Swapping residues in an antibody Fv against a bacterial RNA-binding S4 domain-containing protein

The target is a bacterial RNA-binding S4 domain-containing protein: MMDIPIRDEVIRLGQFLKLANLIDSGSEAKAVIADGSVQVNGEVETRRGRQLRVDDVVTVGGQSARVIAE

The starting Fv, with its heavy (H:) and light (L:) chains each numbered sequentially, is: VH: QVQLVESGGGVVRPGRSLRLSCAASGFTLSKYDMNWVRQAPGKGLEWVAYIETSPSVVYYRDSVKGRFTISRDDSKNTLYLQMNSLRTEDTAVYYCARGLQLYYKGKPLLSGMDVWGLGTTVTVSS VL: DIVMTQSPLSLSVTPGEPASISCRSSQSLLAFNGFNFLDWYLQKPGHSPQLLIYLASNRASGVPDRFSGSGSGTEYTLKISRVEAEDVGVYYCMQSFLVKRTFGQGTKLEIK

Co-folded model of the target and the binder:
């Protein structure tokens, strides 16, 4: 699992997907999240604005990334 | 010889607990994600739980979440499944299984299971 | 959860003849990196499951080349070019696209 540091206390799910390279550069985070392809802590999340904190784990398409502190 | 051997199965009444162990030999457990998979009599395979390497993140099938706990003791090269509040539908052969190591551009991929144990039988009945 | 549906559920094959097993997923297993997160397993009678194919088309170590996997997205196929007696058992597909893995219901292969 990849560890991805964030600068602030929280990051929104849509921003994190781009930061962690969990989606293709040409893909809209909103569409990927809305179609149920994204899990937070093992549960489907459909809200692009879901706030993520240290130790949250995001899974998309056979890859996982964990939020860590910078 | 790479091998996984489960133990701790038995016959118990509903509501009781069992602890399964899975002893690994021929490889270093700490380098691999690990799974539990079960198979009810005459039925297909059903994934139960998953534990990543350090730091260990765990995932469960919904029907066992809150009742089962997967854990690992890498110093003993052993995987565990603590099963509490057992139900008749938990009756199955339980396999431990080693996660296949897959990487793409230096990043790990979610993968299947390349080495399976022999299985241990859990029977939950009144 | 991703539902995996296999067909046929059972298959009777003359030795030396080909066999084909299909697996359909309730959502695409194709990631943006181009991989399809679909495995095939064989459980021989009285034995533990064994990995045959990973990432849709890659044979696991020691698996004979008469086994091949193909497919993308929501539809996948396992082919055996010439069935042998040792191929008897139950075949399962499984997805690893999400952390909660799910198996197909199994396809029993028998010899005529």
């Amino acid at each position: 699992m990849m560890d991805i540091p964030i600068r602030d206390e929280v990051i929104r799910l849509g921003q994190f997907l781009k930061l962690a390279n969990l989606i293709d550069s040409g893909s809209e985070a909103k569409a990927v999240i809305a179609d149920g392809s994204v899990q937070v802590n093992g549960e489907v999340e459909t809200r692009r604005g879901r706030q993520l904190r240290v130790d949250d784990v995001v899974t998309v398409g056979g890859q996982s990334a964990r939020v860590i502190a910078e | 010889q790479v091998q996984l051997v489960e133990s701790g199965g038995g016959v118990v009444r509903p509501g009781r607990s069992l602890r399964l162990s899975c002893a690994a030999s021929g490889f270093t457990l700490s380098k691999y994600d690990m799974n539990w998979v079960r198979q009810a009599p005459g039925k297909g395979l059903e994934w139960v739980a998953y534990i990543e390497t350090s730091p260990s993140v765990v995932y469960y099938r919904d029907s066992v979440k809150g009742r089962f706990t997967i854990s690992r003791d890498d110093s003993k090269n052993t995987l565990y499944l603590q099963m509490n509040s057992l139900r008749t539908e938990d009756t199955a052969v339980y396999y431990c299984a080693r996660g296949l190591q897959l990487y793409y551009k230096g990043k790990p991929l979610l993968s299947g299971m390349d080495v399976w144990g022999l299985g241990t039988t859990v029977t939950v009945s009144s | 959860d991703i539902v995996m549906t296999q067909s046929p559920l059972s298959l009777s094959v003359t030795p030396g003849e080909p066999a084909s097993i299909s697996c359909r997923s309730s959502q695409s297993l194709l990631a943006f990196n181009g991989f399809n997160f679909l495995d095939w397993y064989l459980q021989k009678p009285g034995h533990s499951p064994q990995l045959l194919i990973y990432l849709a088309s890659n044979r696991a170590s020691g698996v004979p080349d008469r086994f091949s996997g193909s497919g993308s997205g929501t539809e996948y196929t396992l082919k055996i070019s010439r069935v042998e007696a040792e191929d008897v058992g139950v075949y399962y597909c499984m997805q690893s696209f999400l952390v909660k893995r799910t198996f197909g219901q199994g396809t029993k292969l028998e010899i005529k």

All structures and binding outcomes here are predicted by a model, not measured.

What does H:Y59W + L:K100E do to the starting design, our first baseline?

Prediction: The mutant scores below the baseline. H:Tyr59 in CDR-H2 rests against target Asn41 and Gly42, and L:Lys100 in CDR-L3 forms a salt bridge with target Glu43. The mutant cannot be placed reliably on the target. Charge repulsion or the bulkier tryptophan could be responsible.

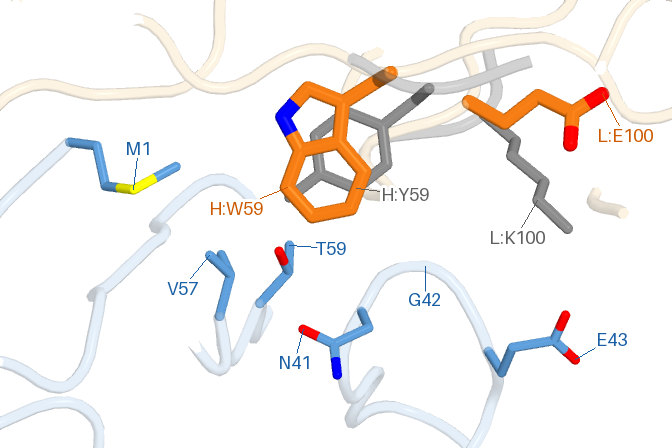
H:Y59W + L:K100E near target Asn41, Gly42 and Glu43, with old side chains gray, new ones orange and target residues blue. The close-ups each come from a single predicted structure, whose polar contacts are dashed; the discussion ignores those that don't recur across predictions.

How does L:L98D fare?

Prediction: It is expected to be a weaker binder. L:Leu98 in CDR-L3 lies against Gln39 on a target strand, and with aspartate the binding geometry becomes uncertain. A short, charged side chain may be costly to shield from water here.

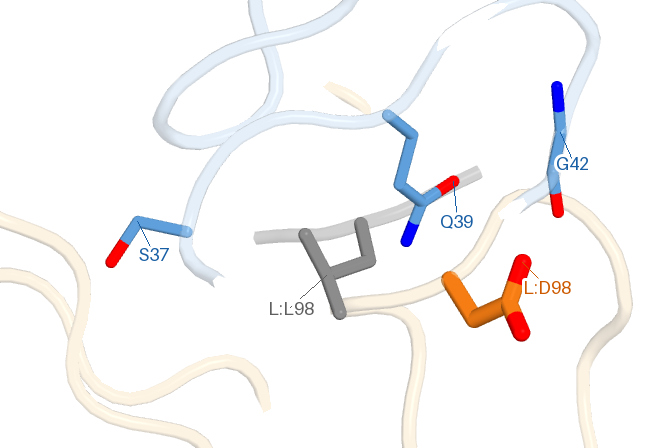
L:L98D beside target Ser37, Gln39 and Gly42.

What about L:F37G + L:V99N?

Prediction: This pair scores below the baseline. L:Phe37 in CDR-L1 covers target Gly61 and Gly62, while L:Val99 in CDR-L3 touches target Thr59. No dependable complex emerges for the mutant. Glycines leave backbone exposed for a flat ring to lie on, and both swaps remove nonpolar surface, so either may hurt.

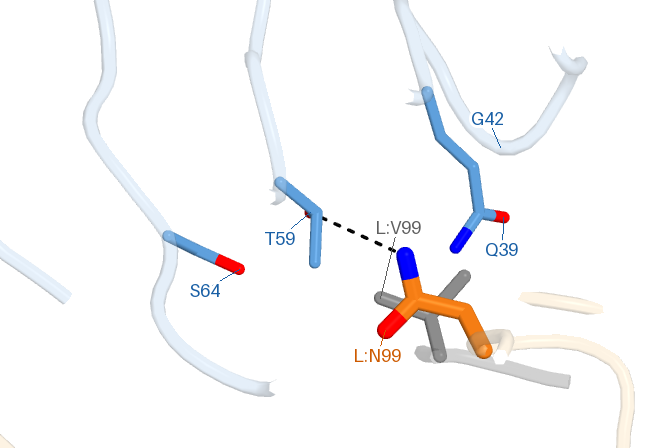
L:V99N with target Gln39, Thr59 and Ser64.

What happens with H:P55Y?

Prediction: It scores level with the baseline and is not kept. H:Pro55 in CDR-H2 leans on target Arg66. Tyrosine finds no lasting partner, but neighboring H:Ser56 gains a hydrogen bond to that arginine, perhaps offsetting the loss.

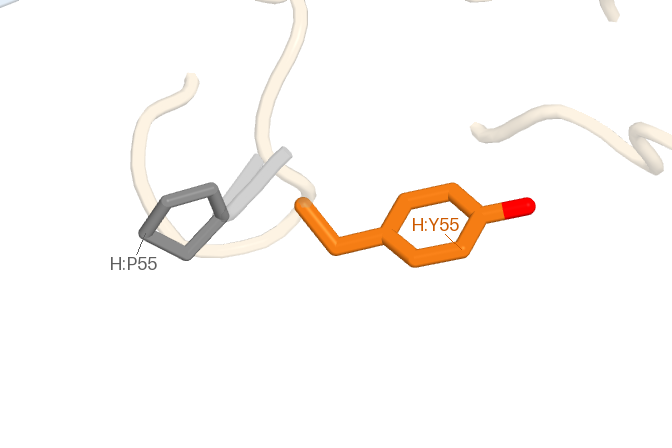
H:P55Y, with the old binder overlaid on the new pose and no target residue near enough to draw.

How does L:L98F compare?

Prediction: Expected binding is about the same, so leucine stays. Phenylalanine preserves the contact with target Gln39 and also reaches target Ser37. The position seems to accept a larger hydrophobic group without profiting from it.

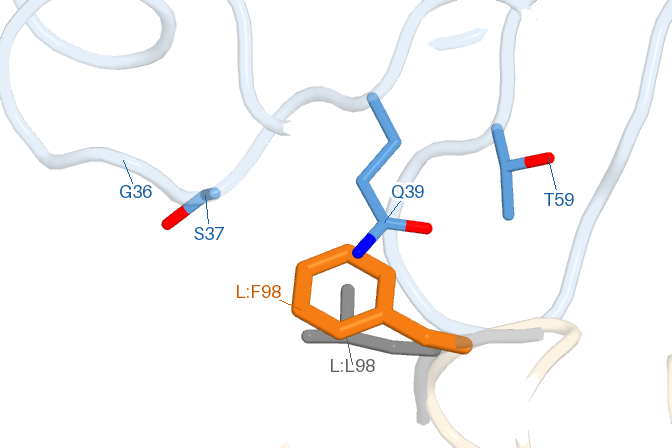
L:L98F alongside target Ser37 and Gln39.

What is the effect of H:L109M + L:S96R + L:V99L?

Prediction: A much weaker binder is expected. In the baseline, H:Leu109 in CDR-H3 meets target Gln63, L:Ser96 in CDR-L3 grazes target Gly62, and L:Val99 sits on target Thr59. The mutant has no trustworthy placement. A long, charged arginine or a larger leucine might crowd the interface, but no swap is tested alone.

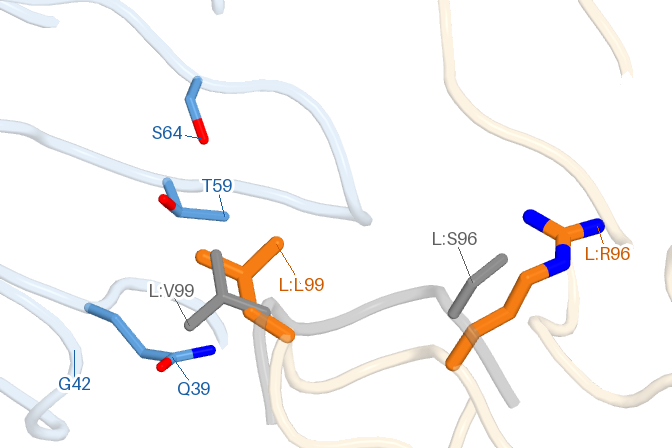
L:S96R + L:V99L with target Gln39, Thr59 and Ser64.

Where does L:F37D + L:V99L land?

Prediction: It scores far below the baseline. The ring over target Gly61 and Gly62 becomes a carboxylate, and the valine against target Thr59 grows longer. The new contacts are too uncertain to read, though aspartate seems a poor substitute for a ring lying on backbone.

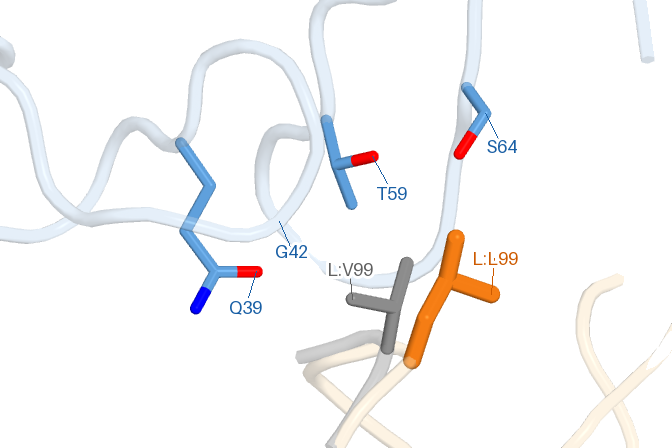
L:V99L, overlaid on the earlier pose, near target Gln39 and Thr59.

What comes of L:A31Y + L:V99Q?

Prediction: The mutant is expected to be a weaker binder. L:Ala31 in CDR-L1 touches target Gly61, and L:Val99 touches target Thr59. Both replacements are larger and more polar, and the model settles on no clear complex. One or both sites may need a compact side chain.

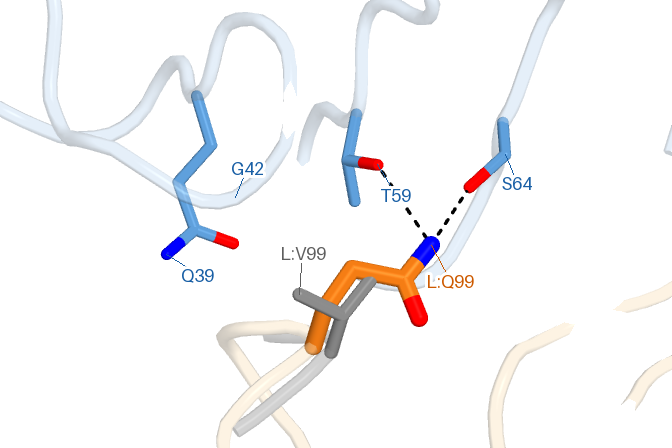
L:V99Q among target Gln39, Gly42 and Thr59.

How does H:L110D + L:F32L + L:F37W score?

Prediction: Far below the baseline. H:Leu110 in CDR-H3 lies against target Gly62, with a hydrogen bond between their backbones. In CDR-L1, L:Phe32 contacts target Ile23 and L:Phe37 covers the target's glycine pair. Adding a charge while reshaping both aromatic sites may disrupt this patch, but the mutant's position is too doubtful to show how.

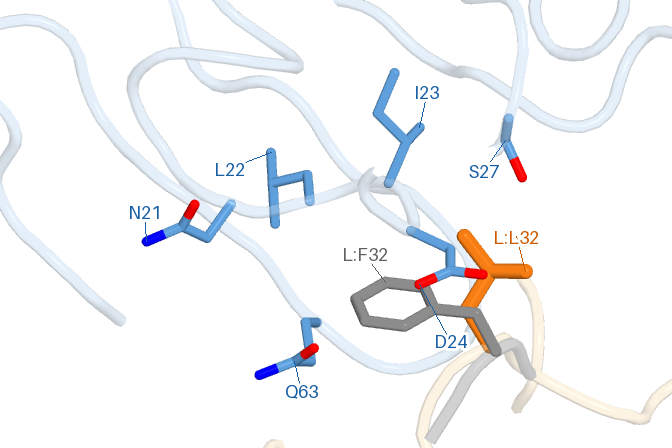
L:F32L, overlaid on the earlier pose, near target Leu22, Ile23 and Asp24.

What does L:F32Y do?

Prediction: It is expected to be a much stronger binder and becomes the baseline. Where phenylalanine touches target Ile23, tyrosine nestles against target Ile23, Val32 and Val60 and hydrogen-bonds to the backbone of target Leu22 and Asp24. Its own backbone bonds to target Ser37, and that of H:Pro108 gains a bond to target Gln63. The added hydroxyl plausibly anchors the ring at a hydrophobic patch edged by polar backbone.

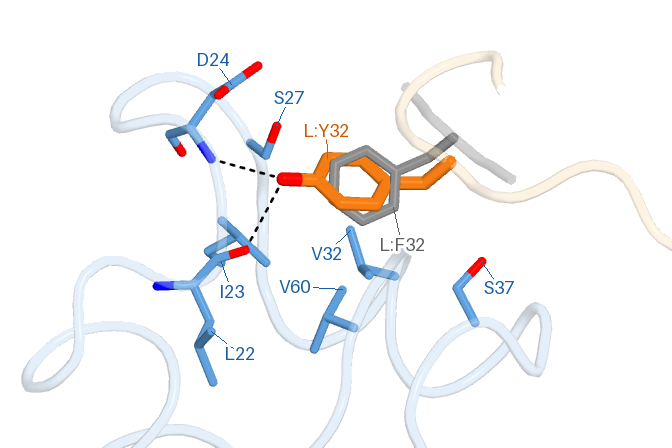
L:F32Y, with the old binder overlaid on the new pose, among target Leu22, Ile23, Asp24, Val32 and Val60.

How does H:K107G + H:P108T fare?

Prediction: It scores below the new baseline. H:Lys107 in CDR-H3 lies along target Met2, hydrogen-bonds to the backbone of target Asn21 and uses its own backbone to bond to target Gln63. Glycine merely brushes Gln63. Threonine loses the proline's backbone bond to Gln63, and L:Tyr32 loses its bond to target Asp24. Both swaps may loosen the loop.

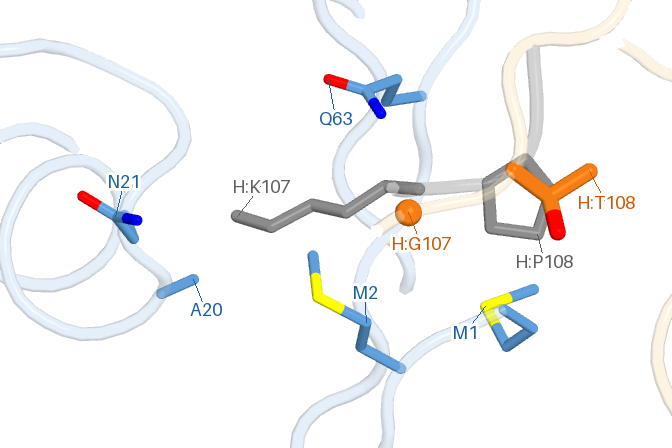
H:K107G + H:P108T near target Met2, Asn21 and Gln63.

What about H:S54Q + L:F97K?

Prediction: The pair scores above the baseline and is carried forward. In CDR-H2, H:Ser54 hydrogen-bonds to target Arg66, whereas glutamine rests against it. In CDR-L3, the backbone bond from L:Phe97 to target Gln39 gives way to a lysine that touches and hydrogen-bonds to target Ser37. L:Leu98 also reaches target Val44, although H:Asp62 comes near the like-charged target Glu43. Long polar side chains may suit these sites, but neither swap can be credited alone.

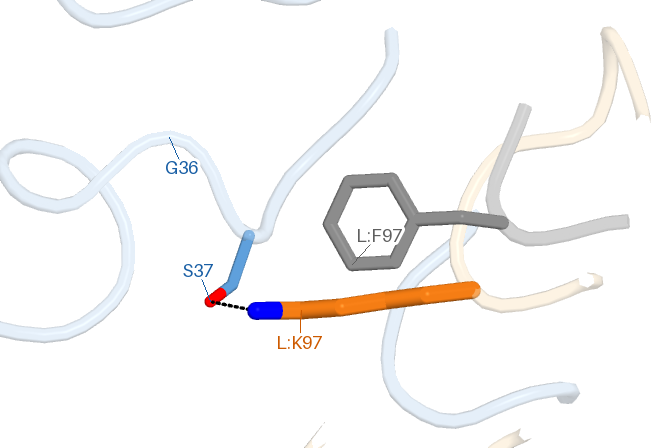
L:F97K beside target Gly36 and Ser37.

What follows from H:E52F + H:Q54D + H:P108T?

Prediction: A weaker binder is expected. Replacing H:Glu52 in CDR-H2 with phenylalanine keeps the contact with target Met1 and adds target Ser64. H:Asp54 turns simple contact with target Arg66 into a salt bridge, H:Thr108 retains the backbone bond to target Gln63, and L:Tyr32 gains a hydrogen bond to target Asp24. These favorable-looking contacts do not explain the decline.

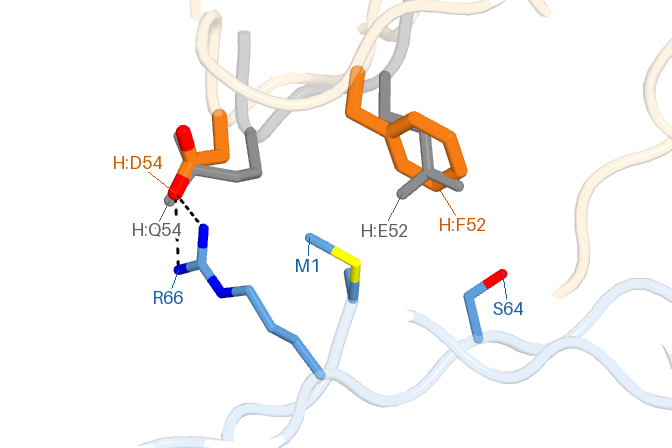
H:E52F + H:Q54D with target Met1, Ser64 and Arg66.

How does L:Y32F + L:K97Y + L:L98N compare?

Prediction: It scores below the baseline. L:Phe32 keeps tyrosine's contacts with target Ile23 and Val32 and adds Val60, but lacks the hydroxyl. L:Tyr97 still hydrogen-bonds to target Ser37 without lysine's close packing, and L:Asn98 holds target Gln39 but loses target Val44. Any of these losses could contribute.

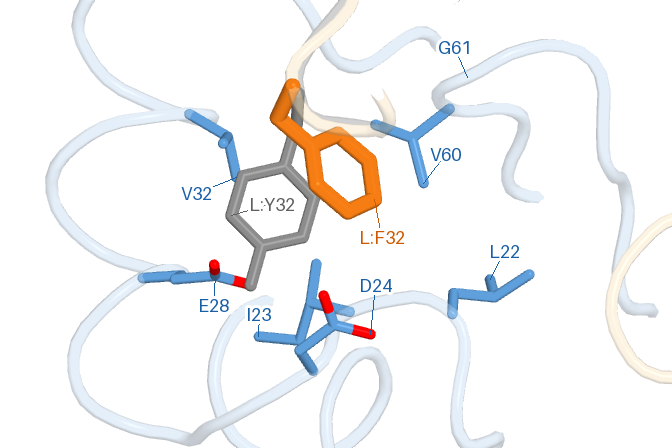
L:Y32F among target Ile23, Val32 and Val60.

Where does H:E52F + H:L110N + L:K100P land?

Prediction: This mutant is expected to be a stronger binder, and all three swaps join the baseline. H:Phe52 again adds target Ser64 to the Met1 contact, and H:Asn110 preserves the backbone pairing with target Gly62. L:Pro100 gives up the salt bridge to target Glu43. Elsewhere, H:Gln54 gains hydrogen bonds to target Asp3 and the Met1 backbone, while H:Lys107 loses a bond to the backbone of target Ala20 and L:Leu98 leaves target Val44. A better fit around the target's N-terminus may outweigh the losses, though each swap's share is unknown.

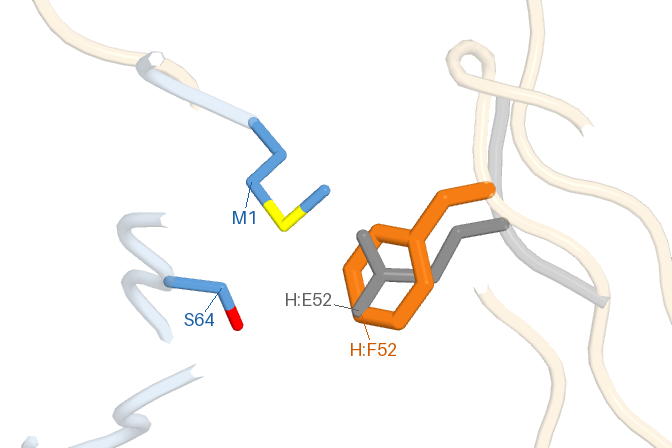
H:E52F next to target Met1 and Ser64.

What does L:F37W do on its own?

Prediction: It scores far below the baseline. Tryptophan still covers target Gly61 and Gly62 and adds a hydrogen bond to the Gly61 backbone. CDR-H3 contacts shift, however. H:Pro108 and H:Asn110 gain contact with target Met1 and Gly62, respectively, but H:Tyr104 loses its packing and backbone bond with target Gln63, and H:Lys105 loses its salt bridge to target Asp24. The larger ring may fit at that loop's expense.

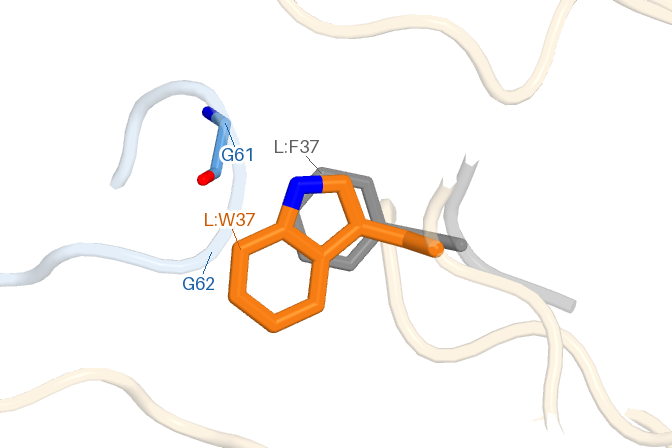
L:F37W with target Gly61 and Gly62.

What happens with H:K107L + L:A31K + L:L98N?

Prediction: It is expected to be a much weaker binder. In the baseline, H:Lys107 engages target Met2 and Gln63, L:Ala31 skims target Gly61, and L:Leu98 rests on target Gln39. The mutant yields no reliable arrangement, so crowding from the new lysine and lost leucine packing are only possible causes.

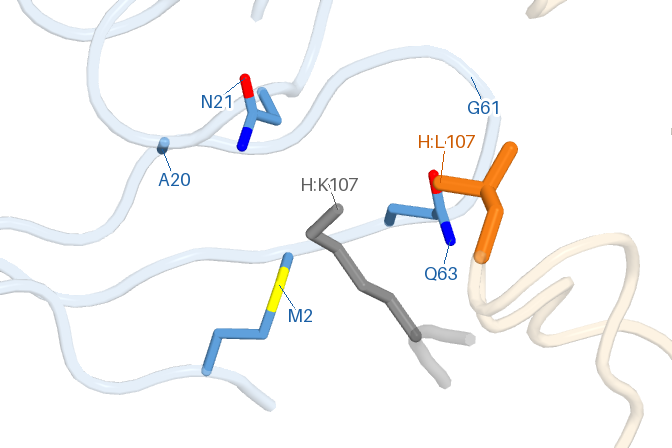
H:K107L, overlaid on the earlier pose, near target Met2, Asn21 and Gln63.

How does H:T53W fare?

Prediction: It scores about even with the baseline and is not adopted. H:Thr53 in CDR-H2 hardly reaches target Met1, and tryptophan makes no consistent contact. H:Gln54 now bonds to the Met1 backbone through its own backbone, losing its side-chain contacts with target Met1 and Asp3, while H:Pro55 settles against target Met1 and Arg66. These changes appear to cancel.

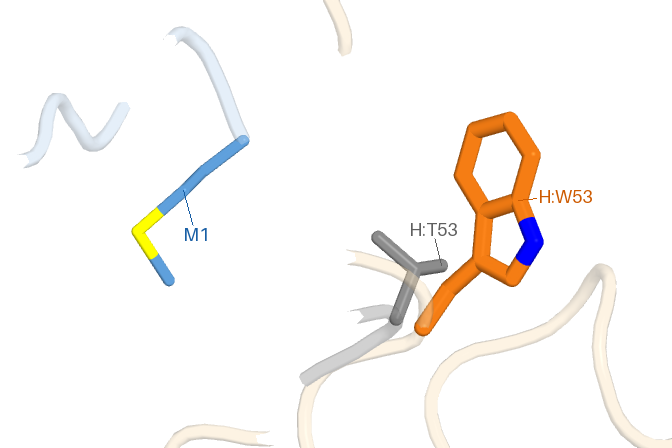
H:T53W near target Met1.

The best design overall carries H:E52F + H:S54Q + H:L110N + L:F32Y + L:F97K + L:K100P. It is modelled confidently on the target and is expected to be a much stronger binder than the starting Fv: VH: QVQLVESGGGVVRPGRSLRLSCAASGFTLSKYDMNWVRQAPGKGLEWVAYIFTQPSVVYYRDSVKGRFTISRDDSKNTLYLQMNSLRTEDTAVYYCARGLQLYYKGKPLNSGMDVWGLGTTVTVSS VL: DIVMTQSPLSLSVTPGEPASISCRSSQSLLAYNGFNFLDWYLQKPGHSPQLLIYLASNRASGVPDRFSGSGSGTEYTLKISRVEAEDVGVYYCMQSKLVPRTFGQGTKLEIK

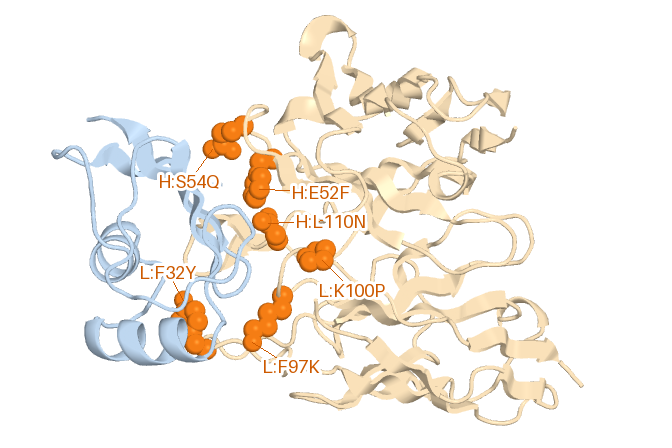
The whole final complex, with the target pale blue, the binder pale orange and side chains that differ from the start as orange spheres.

What does this target want from a binder?

The predictions most clearly favor tyrosine at L:32, with its ring against target Ile23, Val32 and Val60 and its hydroxyl available to the Leu22 backbone. Over target Gly61 and Gly62 they favor L:Phe37. CDR-H3 holds target Gly62 and Gln63 largely through backbone hydrogen bonds, so its shape probably matters. H:Lys107 and H:Pro108 are best retained, along with H:Lys105 opposite target Asp24, while H:110 accepts leucine or asparagine.

With support only from combined swaps, the predictions also favor an aromatic H:Phe52 and a neutral, polar H:Gln54 around target Met1, and L:Lys97 near target Ser37. By target Gln39, they favor a hydrophobic residue at L:98 and the compact L:Val99. The salt bridge to target Glu43 appears dispensable.

The predictions disfavor tryptophan at L:37 and aspartate at L:98. Every combination that enlarges L:Ala31 or replaces L:Phe37, L:Val99 or H:Lys107 also scores below its baseline. An added salt bridge or hydrogen bond does not ensure stronger predicted binding, particularly when a neighboring loop loses its hold.